The target is an Hpt domain-containing protein from a Gemmatimonadota bacterium, and the binder is an antibody Fv, with heavy chain HC and light chain LC. Let's start with the chemical problem. The site is mostly helical, and it mixes greasy side chains with acidic ones, plus a small, nonpolar tail at the C-terminus. A binder has to fill the greasy patches and still answer the charges beside them.

All structures and binding effects here are computed, not measured, and would need experiments to confirm them.

Target: MNETVVIDMKAIERLHEWGGKRLVAQMIDLFLQQAPQRVDGLRQGLANGDVETVERSAHSLKSTAGNLGATELSDLAGKAESAASQRDLATVRSLLAGIEAEYARARDALAVMEGAAP

Starting Fv: VH: EVQLVESGAEVKKPGASVKVSCKASGYTFTSILMHWVRQAPGQRLEWMGWINPKSGITKYSQKFQDRVTITRDTSASTAYMELSSLRSEDTAIYYCARDYALDEYDLNARSRLVLDYWGQGTLVTVSS VL: QSALTQPASVSGSPGQSITISCTGTSSDIRNGNYVSWFQQHPGKAPKLMLYDFTKRPSGVSSRFSGSKSGNTASLTISGLQAEDEADYYCSSVGSDLRVVFGGGTKLTVL

Folding the sequences together gives this model.
Amino acid sequence: MNETVVIDMKAIERLHEWGGKRLVAQMIDLFLQQAPQRVDGLRQGLANGDVETVERSAHSLKSTAGNLGATELSDLAGKAESAASQRDLATVRSLLAGIEAEYARARDALAVMEGAAP
Amino acid sequence: EVQLVESGAEVKKPGASVKVSCKASGYTFTSILMHWVRQAPGQRLEWMGWINPKSGITKYSQKFQDRVTITRDTSASTAYMELSSLRSEDTAIYYCARDYALDEYDLNARSRLVLDYWGQGTLVTVSS
Amino acid sequence: QSALTQPASVSGSPGQSITISCTGTSSDIRNGNYVSWFQQHPGKAPKLMLYDFTKRPSGVSSRFSGSKSGNTASLTISGLQAEDEADYYCSSVGSDLRVVFGGGTKLTVL
């Protein structure tokens, strides 16, 4: 049975230890602001055959998701990044639905967490 | 003192839309989730959705997701719930309620549901 | 969609204790999803009585207590008083971050 954890709280704990509740909130804001654009970049880059945009979007999504413990999203984005570095857009296309689903799950979880951080 | 003040009662025809407002005061509006909950006469509480007022991100009940839109105006510290394609069974009292974030940061990532302040309720009557 | 099951009604005499149960149809409560309890008198907005299964907000009498066992949360009211007569709702959040309320329990004080 697949792990259903959306956010690995060890990542959040590391951010909290480094910069307190303020840093956690800032990193959540950054993700919520930027991640939709990165998912759009994957979608548009696939439609246009633009490997460089796909690779950059996947890299950014992997990094920002990873920092917040959205590990499934970060893993899928990492696979998309690796495939794009090999110019394999067919593999990236096959990953897109999963990326979009995990983005939505991470987005909602982080939005609730943001409302819990004063 | 924390207050949530809702807009006044509404009478609507079937097929119309209604938009109920909830003005928050006494706390930082953008830091706390806001929920909308309704209750038809003699019936149970029904959750409609929540909004994060900072980001504008919403989550809706499956029952209402095709007809409800929750929004906010951060400059007015006000949340809104709009329900479209009204039917007689939408006759209900509509409440806003804040989901207070405890001063302690909870790193367990579980929803808390600390609905500690509620609006006074807005009666929406749908009749022909 | 997750559901929470409550008895439709419970009753007790002044001074006695009563317990209202709230059982999930899924494993959400067993898996640690928090439960809150609300009291509602006729014509009034709900009032938060307990959160995190057992915690009382400021101003709620210590006669109200909560517990959790397996996939069931419970609200216990000790020293029952006439003003405790009301409807009581539990609520929880599912794994999809949608909220559900129980069907409510009407408490009658005889």
């Amino acid at each position: 049975m697949n792990e259903t954890v959306v956010i690995d709280m060890k990542a959040i704990e590391r951010l909290h230890e480094w910069g307190g509740k303020r840093l956690v909130a800032q990193m959540i804001d950054l993700f919520l602001q930027q991640a939709p654009q990165r998912v759009d970049g994957l979608r548009q880059g696939l439609a246009n055959g633009d490997v460089e945009t796909v690779e950059r979007s996947a890299h950014s999504l992997k990094s920002t998701a990873g920092n917040l413990g959205a590990t499934e999203l970060s893993d899928l984005a990492g696979k998309a990044e690796s495939a794009a570095s090999q110019r394999d857009l067919a593999t990236v296309r096959s990953l897109l639905a999963g990326i979009e689903a995990e983005y939505a799950r991470a987005r909602d979880a982080l939005a609730v967490m943001e409302g819990a951080a004063p | 003192e924390v207050q949530l003040v809702e807009s006044g009662a509404e009478v609507k025809k079937p097929g119309a839309s209604v938009k109920v407002s909830c003005k928050a005061s006494g706390y930082t509006f953008t830091s706390i989730l806001m929920h909308w909950v309704r209750q038809a006469p003699g019936q149970r509480l029904e959750w409609m959705g929540w909004i994060n007022p900072k980001s504008g991100i919403t989550k809706y009940s499956q029952k209402f997701q095709d007809r409800v839109t929750i929004t906010r105006d951060t400059s007015a510290s006000t949340a809104y719930m709009e329900l479209s394609s009204l039917r007689s069974e939408d006759t209900a009292i509509y409440y806003c309620a804040r989901d207070y974030a405890l001063d302690e940061y909870d790193l367990n990532a579980r929803s808390r549901l600390v609905l500690d302040y509620w609006g006074q309720g807005t009666l929406v009557t749908v009749s022909s | 969609q997750s559901a929470l099951t409550q008895p439709a009604s419970v009753s007790g005499s002044p001074g006695q204790s009563i317990t209202i149960s709230c059982t999930g149809t899924s494993s959400d409560i067993r898996n640690g999803n928090y439960v809150s309890w609300f009291q509602q008198h006729p014509g009034k907005a709900p009032k938060l009585m307990l959160y995190d299964f057992t915690k009382r907000p400021s101003g709620v009498s210590s006669r109200f207590s909560g517990s959790k066992s397996g996939n069931t949360a419970s609200l216990t009211i000790s020293g029952l008083q006439a003003e405790d007569e009301a409807d009581y709702y539990c609520s929880s959040v599912g794994s999809d971050l949608r909220v559900v309320f129980g069907g409510g329990t009407k408490l009658t004080v005889l």

Residues are numbered sequentially along each chain. At the start, HC Lys54 and HC Lys59 pair with target Asp29 and Asp108, while HC Leu33 and HC Trp50 rest against target Val112.

## Step 1: HC 55 and 101, LC 96

As far as binding the target goes, HC Ser55Arg/HC Ala101Pro/LC Asp96Asn is predicted to be strongly beneficial, and it becomes the current lead. In CDR-H2, Ser55 only grazes target Leu32 and Glu114; Arg55 forms salt bridges with target Asp29 and Glu114. In CDR-H3, residue 101 trades target Ala116 for Pro118. LC residue 96, in CDR-L3, has no steady contact before or after. Arginine's positive charge plausibly suits this acidic spot, but the three replacements are not separated.

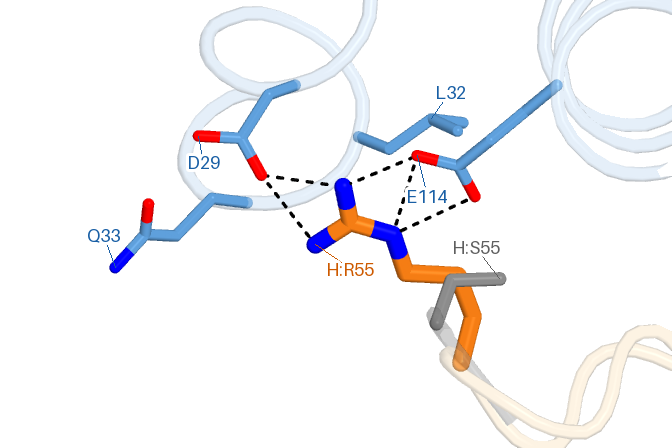
HC Ser55Arg near target Asp29, Leu32, Gln33 and Glu114, with the old side chain in gray, the new one in orange and target residues in blue. These views use one predicted model apiece and draw its polar contacts as dashes; the text goes by what most predictions agree on, which may be fewer bonds.

## Step 2: HC 33 and 57

Computed HC Leu33Phe/HC Ile57Leu against the current lead: the outcome is strongly negative for predicted binding, so the lead stays. Leu33, in CDR-H1, sits against target Val112 and Gly115 and shares a backbone-to-backbone hydrogen bond with Gly115. Ile57, in CDR-H2, covers target Arg107 and Ala111. The model can't place the variant reliably, so its new contacts can't be read. Phenylalanine's extra bulk may be hard to fit at 33, though the pair is not split.

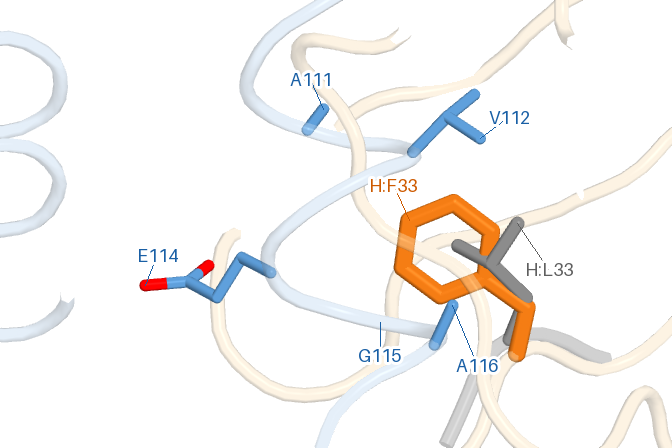
HC Leu33Phe laid onto the earlier design's pose, near target Ala111, Val112, Glu114, Gly115 and Ala116.

## Step 3: HC 34, 55 and 105

Following HC Met34Ile/HC Arg55Ser/HC Tyr105Asn, the modelled complex shows severely impaired binding, and the lead is kept. Met34 has no steady target contact. Arg55 holds the salt bridges from Step 1, which serine cannot make. Tyr105, in CDR-H3, lies against target Val24, Ile28, Met113 and Ala117, a nonpolar surface where polar asparagine is probably a poor match. Again the variant has no dependable pose, and the replacements can't be ranked against each other.

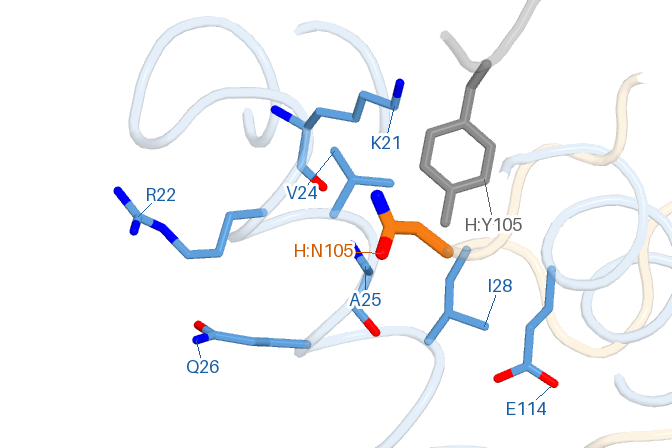
HC Tyr105Asn laid onto the earlier design's pose, near target Lys21, Arg22, Val24, Ala25, Gln26, Ile28 and Glu114.

## Step 4: HC 105

HC Tyr105Ile, on its own, appears to have almost no effect on predicted binding to the target, and the lead does not change. Isoleucine keeps contact with target Val24 and picks up Lys21, but gives up Ile28, Met113 and Ala117. It is smaller than tyrosine yet still nonpolar, which may be why the loss of contact costs so little.

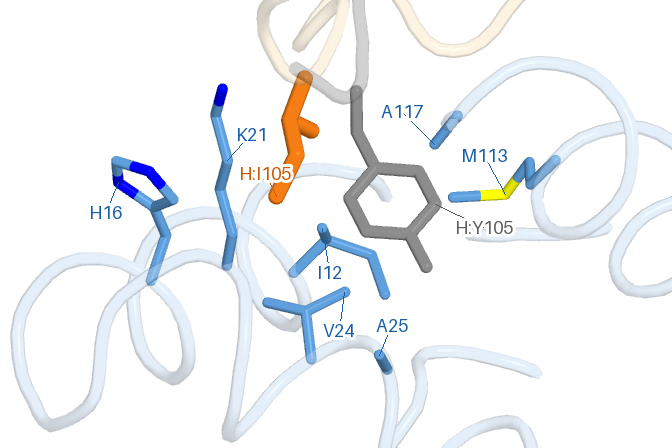
HC Tyr105Ile near target Ile12, His16, Lys21, Val24, Ala25, Met113 and Ala117.

## Step 5: HC 55, 103 and 105

Note on HC Arg55Lys/HC Asp103Tyr/HC Tyr105Glu: predicted binding goes down sharply, and the lead stands. Lysine keeps the positive charge at 55. The backbone of Asp103, in CDR-H3, hydrogen-bonds to target Lys21. At 105, glutamate would set a negative charge against the nonpolar patch around target Val24 and Ile28, a likely liability. With no trustworthy pose for the variant, the blame can't be divided.

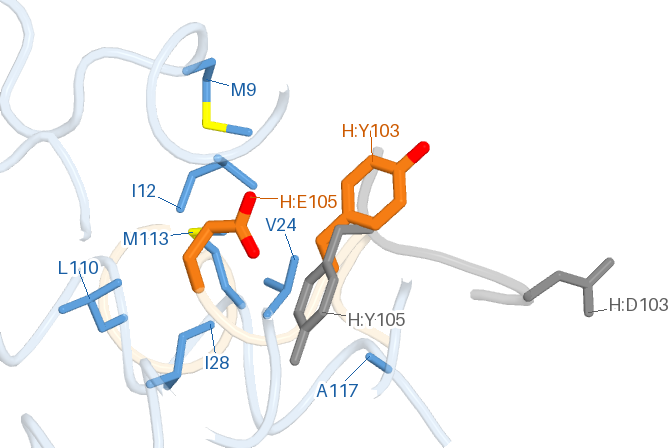
HC Tyr105Glu/HC Asp103Tyr laid onto the earlier design's pose, near target Met9, Ile12, Val24, Ile28, Leu110, Met113 and Ala117.

## Step 6: HC 105 and 107

Relative to the current lead, HC Tyr105Asp/HC Leu107Ile seems to strongly disfavor predicted complex formation with the target, so it is not carried forward. Aspartate brings a charge to the same nonpolar patch, which probably hurts. Leu107, also in CDR-H3, rests on target Glu13 in the lead; isoleucine is equally greasy but shaped differently. The variant's pose is too uncertain to show what either new side chain does.

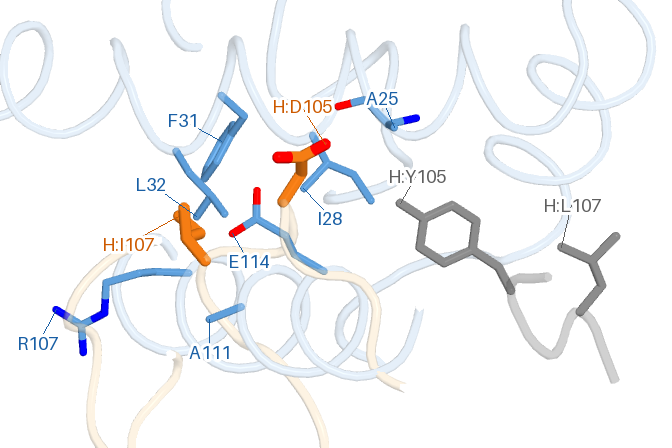
HC Tyr105Asp/HC Leu107Ile laid onto the earlier design's pose, near target Ala25, Ile28, Phe31, Leu32, Arg107, Ala111 and Glu114.

## Step 7: HC 105 and 112

As far as binding the target goes, HC Tyr105Ile/HC Arg112Tyr is predicted to be beneficial, and it becomes the current lead. Ile105 keeps only target Val24. Arg112, late in CDR-H3, merely brushes target Val112; Tyr112 covers Val112, Met113 and Ala116. Because Tyr105Ile alone is nearly flat in Step 4, the gain probably comes from the aromatic ring at 112, or from the two together.

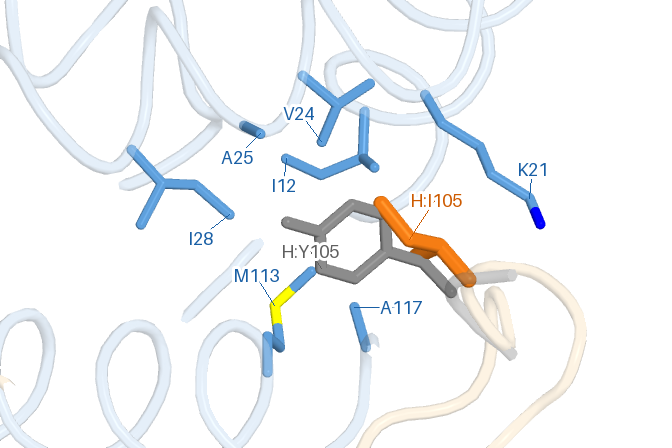
HC Tyr105Ile near target Ile12, Lys21, Val24, Ala25, Ile28, Met113 and Ala117.

## Step 8: HC 58, 107 and 112

Computed HC Thr58Tyr/HC Leu107Asn/HC Tyr112Phe against the current lead: the outcome is strongly negative for predicted binding, and the lead remains. In CDR-H2, Tyr58 adds only a glancing touch on target Asp108. Asn107 loses the light contact Leu107 had with target Met9 and Ile12. Phe112 keeps Val112 but lets go of Met113 and Ala116. HC Ile32 also leaves target Pro118, and HC Trp50 leaves Ala111. Polar asparagine is a plausible mismatch for greasy neighbors, but no single replacement can be blamed.

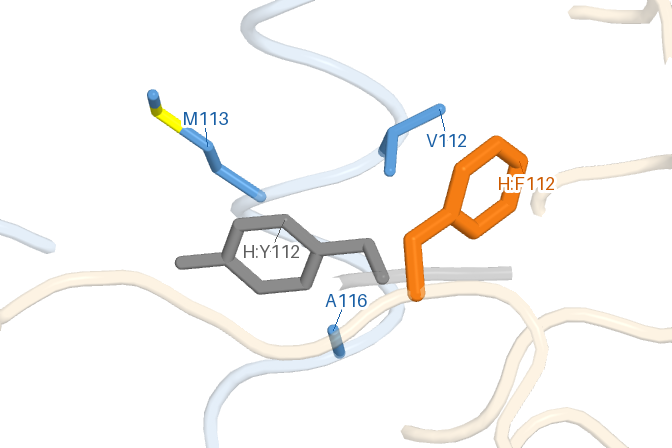
HC Tyr112Phe near target Val112, Met113 and Ala116.

## Step 9: HC 103 and 107, LC 95

Following HC Asp103Glu/HC Leu107Tyr/LC Ser95Phe, the modelled complex shows severely impaired binding, and the lead holds. Before the change, Asp103 lightly meets target Lys21, Leu107 lightly meets Met9 and Ile12, and LC Ser95, in CDR-L3, has no steady contact. All three new side chains are larger, so crowding is possible. No reliable pose emerges to test that idea.

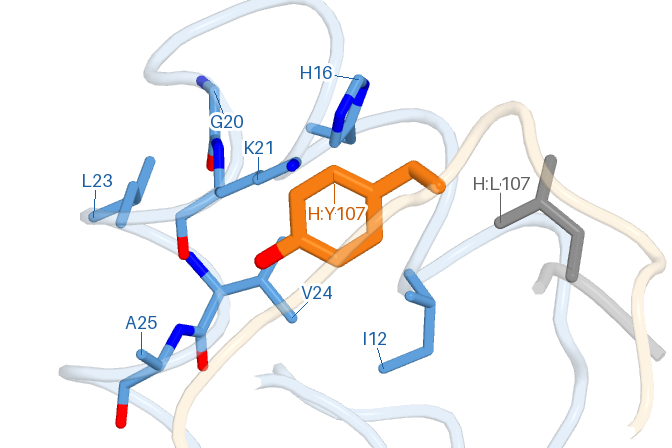
HC Leu107Tyr laid onto the earlier design's pose, near target Ile12, His16, Gly20, Lys21, Leu23, Val24 and Ala25.

## Step 10: HC 32 and 105, LC 96

HC Ile32Ala/HC Ile105Leu/LC Asn96Ile appears to strongly impair predicted binding to the target, and the lead is unchanged. Ile32, in CDR-H1, covers target Pro118, and alanine offers less nonpolar surface there. Ile105 touches Val24; leucine is just as greasy. LC Asn96 has no steady contact to lose. The smaller side chain at 32 may contribute, but the uncertain pose leaves the cause open.

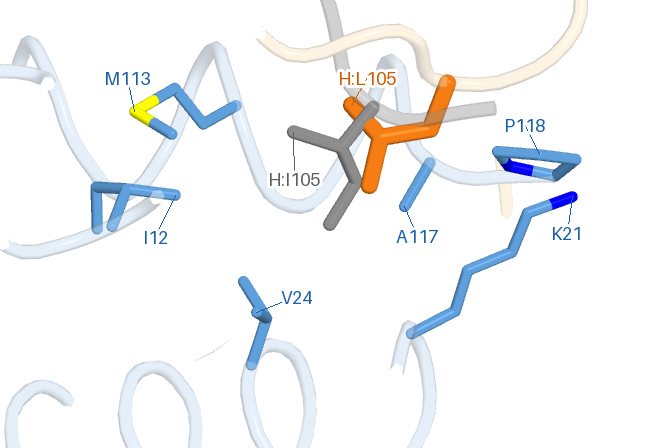
HC Ile105Leu near target Ile12, Lys21, Val24, Met113, Ala117 and Pro118.

## Step 11: HC 102 and 106

Note on HC Leu102Pro/HC Asp106Ile: predicted binding goes down, and the lead stays in place. Leu102, in CDR-H3, shares a backbone-to-backbone hydrogen bond with target Ala116 and covers it; Pro102 only skims that residue. Asp106 loses a faint contact with target Met9, and HC Ile32 comes away from Pro118. Proline's smaller side chain probably covers Ala116 less well, though Asp106Ile is not tested apart.

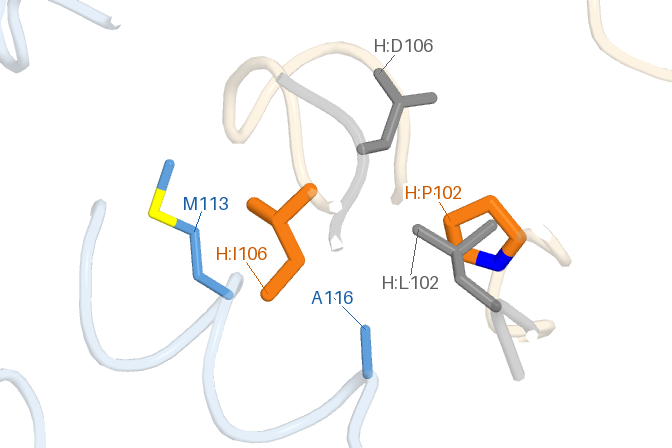
HC Leu102Pro/HC Asp106Ile near target Met113 and Ala116.

## Step 12: HC 100

Relative to the current lead, HC Tyr100Arg seems to favor predicted complex formation with the target, and it becomes the current lead. Residue 100, in CDR-H3, skims target Ala116 both before and after, so its own contacts don't explain the gain. Elsewhere, HC Ile105 now reaches target Ile28, Met113 and Ala117, while HC Lys54 loses a salt bridge with Glu114. The benefit may be indirect, through better nonpolar contact at 105.

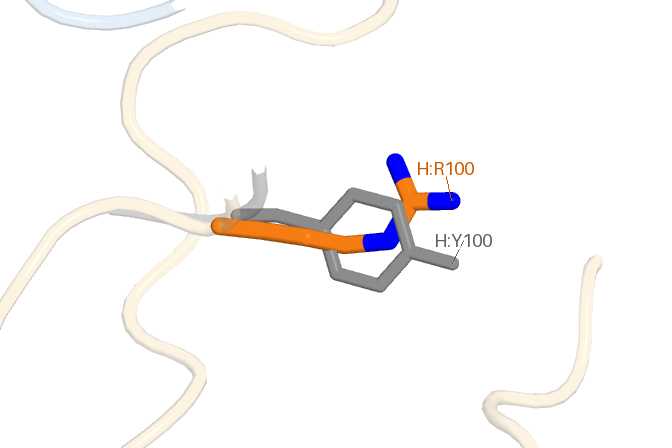
HC Tyr100Arg, with no target residue close enough to be drawn.

## Step 13: HC 52, 55 and 107

As far as binding the target goes, HC Asn52Ser/HC Arg55Leu/HC Leu107Tyr is predicted to be strongly detrimental, and the lead is retained. The side chain of Asn52, in CDR-H2, hydrogen-bonds to the backbone of target Ala111 and to Glu114; Ser52 just grazes Ala111. Leu55 cannot replace Arg55's salt bridges with Asp29 and Glu114. Tyr107, by contrast, gains broad contact, including a hydrogen bond to target His16. Losing the polar and charged contacts plausibly outweighs that gain.

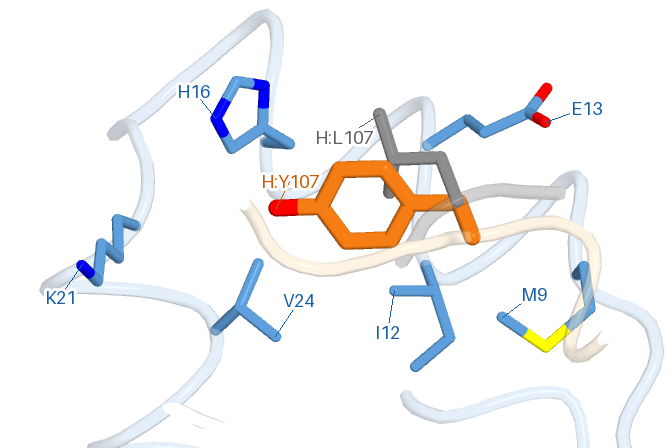
HC Leu107Tyr near target Met9, Ile12, Glu13, His16, Lys21 and Val24.

## Step 14: HC 99

Computed HC Asp99Glu against the current lead: the outcome is strongly negative for predicted binding, and the lead is not replaced. Asp99, in CDR-H3, lightly touches target Gly115 and Ala116; Glu99 lightly touches Val112 and Ala116. The larger change is a shift of the whole pose: HC Glu104 loses its hydrogen bond to target His16 and its contact with Lys21, and HC Ile105 leaves Val24. The charge is the same, so glutamate's extra length is the likely culprit.

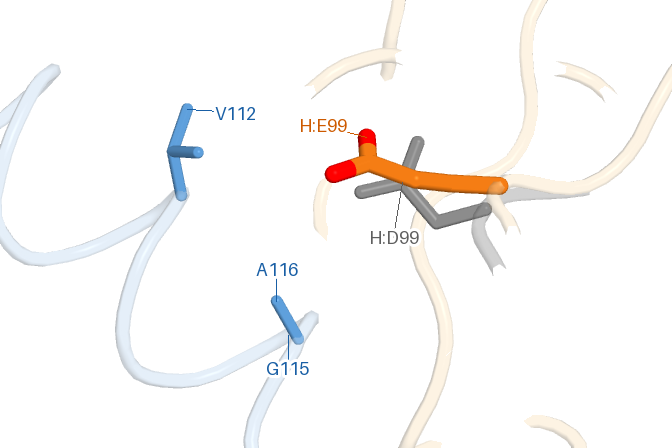
HC Asp99Glu near target Val112, Gly115 and Ala116.

## The final design

The Step 12 design is the overall best, and is predicted to bind far better than the start. It carries HC Ser55Arg, Tyr100Arg, Ala101Pro, Tyr105Ile and Arg112Tyr, with LC Asp96Asn.

Final Fv: VH: EVQLVESGAEVKKPGASVKVSCKASGYTFTSILMHWVRQAPGQRLEWMGWINPKRGITKYSQKFQDRVTITRDTSASTAYMELSSLRSEDTAIYYCARDRPLDEIDLNARSYLVLDYWGQGTLVTVSS VL: QSALTQPASVSGSPGQSITISCTGTSSDIRNGNYVSWFQQHPGKAPKLMLYDFTKRPSGVSSRFSGSKSGNTASLTISGLQAEDEADYYCSSVGSNLRVVFGGGTKLTVL

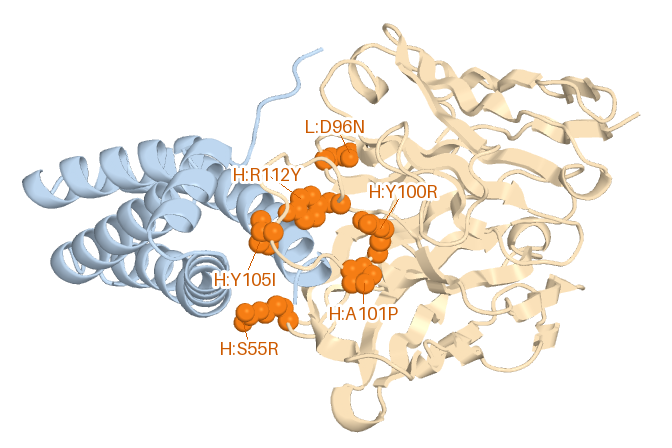
The whole final complex, with the target in pale blue, the binder in pale orange and the side chains that differ from the start as orange spheres.

## What this target wants from a binder

The predictions favor a positive charge beside target Asp29 and Glu114. Arginine at HC 55 is in every later lead, and serine, lysine and leucine all appear in losing combinations, though never alone. Nearby, HC Asn52 contributes hydrogen bonds and HC Lys59 pairs with Asp108; both are worth keeping.

Against target Val24, Ile28 and Met113, HC 105 favors a nonpolar or aromatic side chain. Tyrosine and isoleucine are nearly equal, while asparagine, aspartate and glutamate all sit in failing sets. Greasiness may not be enough, since leucine fails there too, in company. HC 112 seems to favor tyrosine over Val112, Met113 and Ala116.

Leucine looks the safest choice at HC 33, 102 and 107, although every replacement tried there came with others. At 107, even tyrosine's wider contact does not rescue its combination. Avoid lengthening HC Asp99: that is the clearest warning, because it was tested alone. HC Arg100 is also favored on its own, but its contacts don't say why.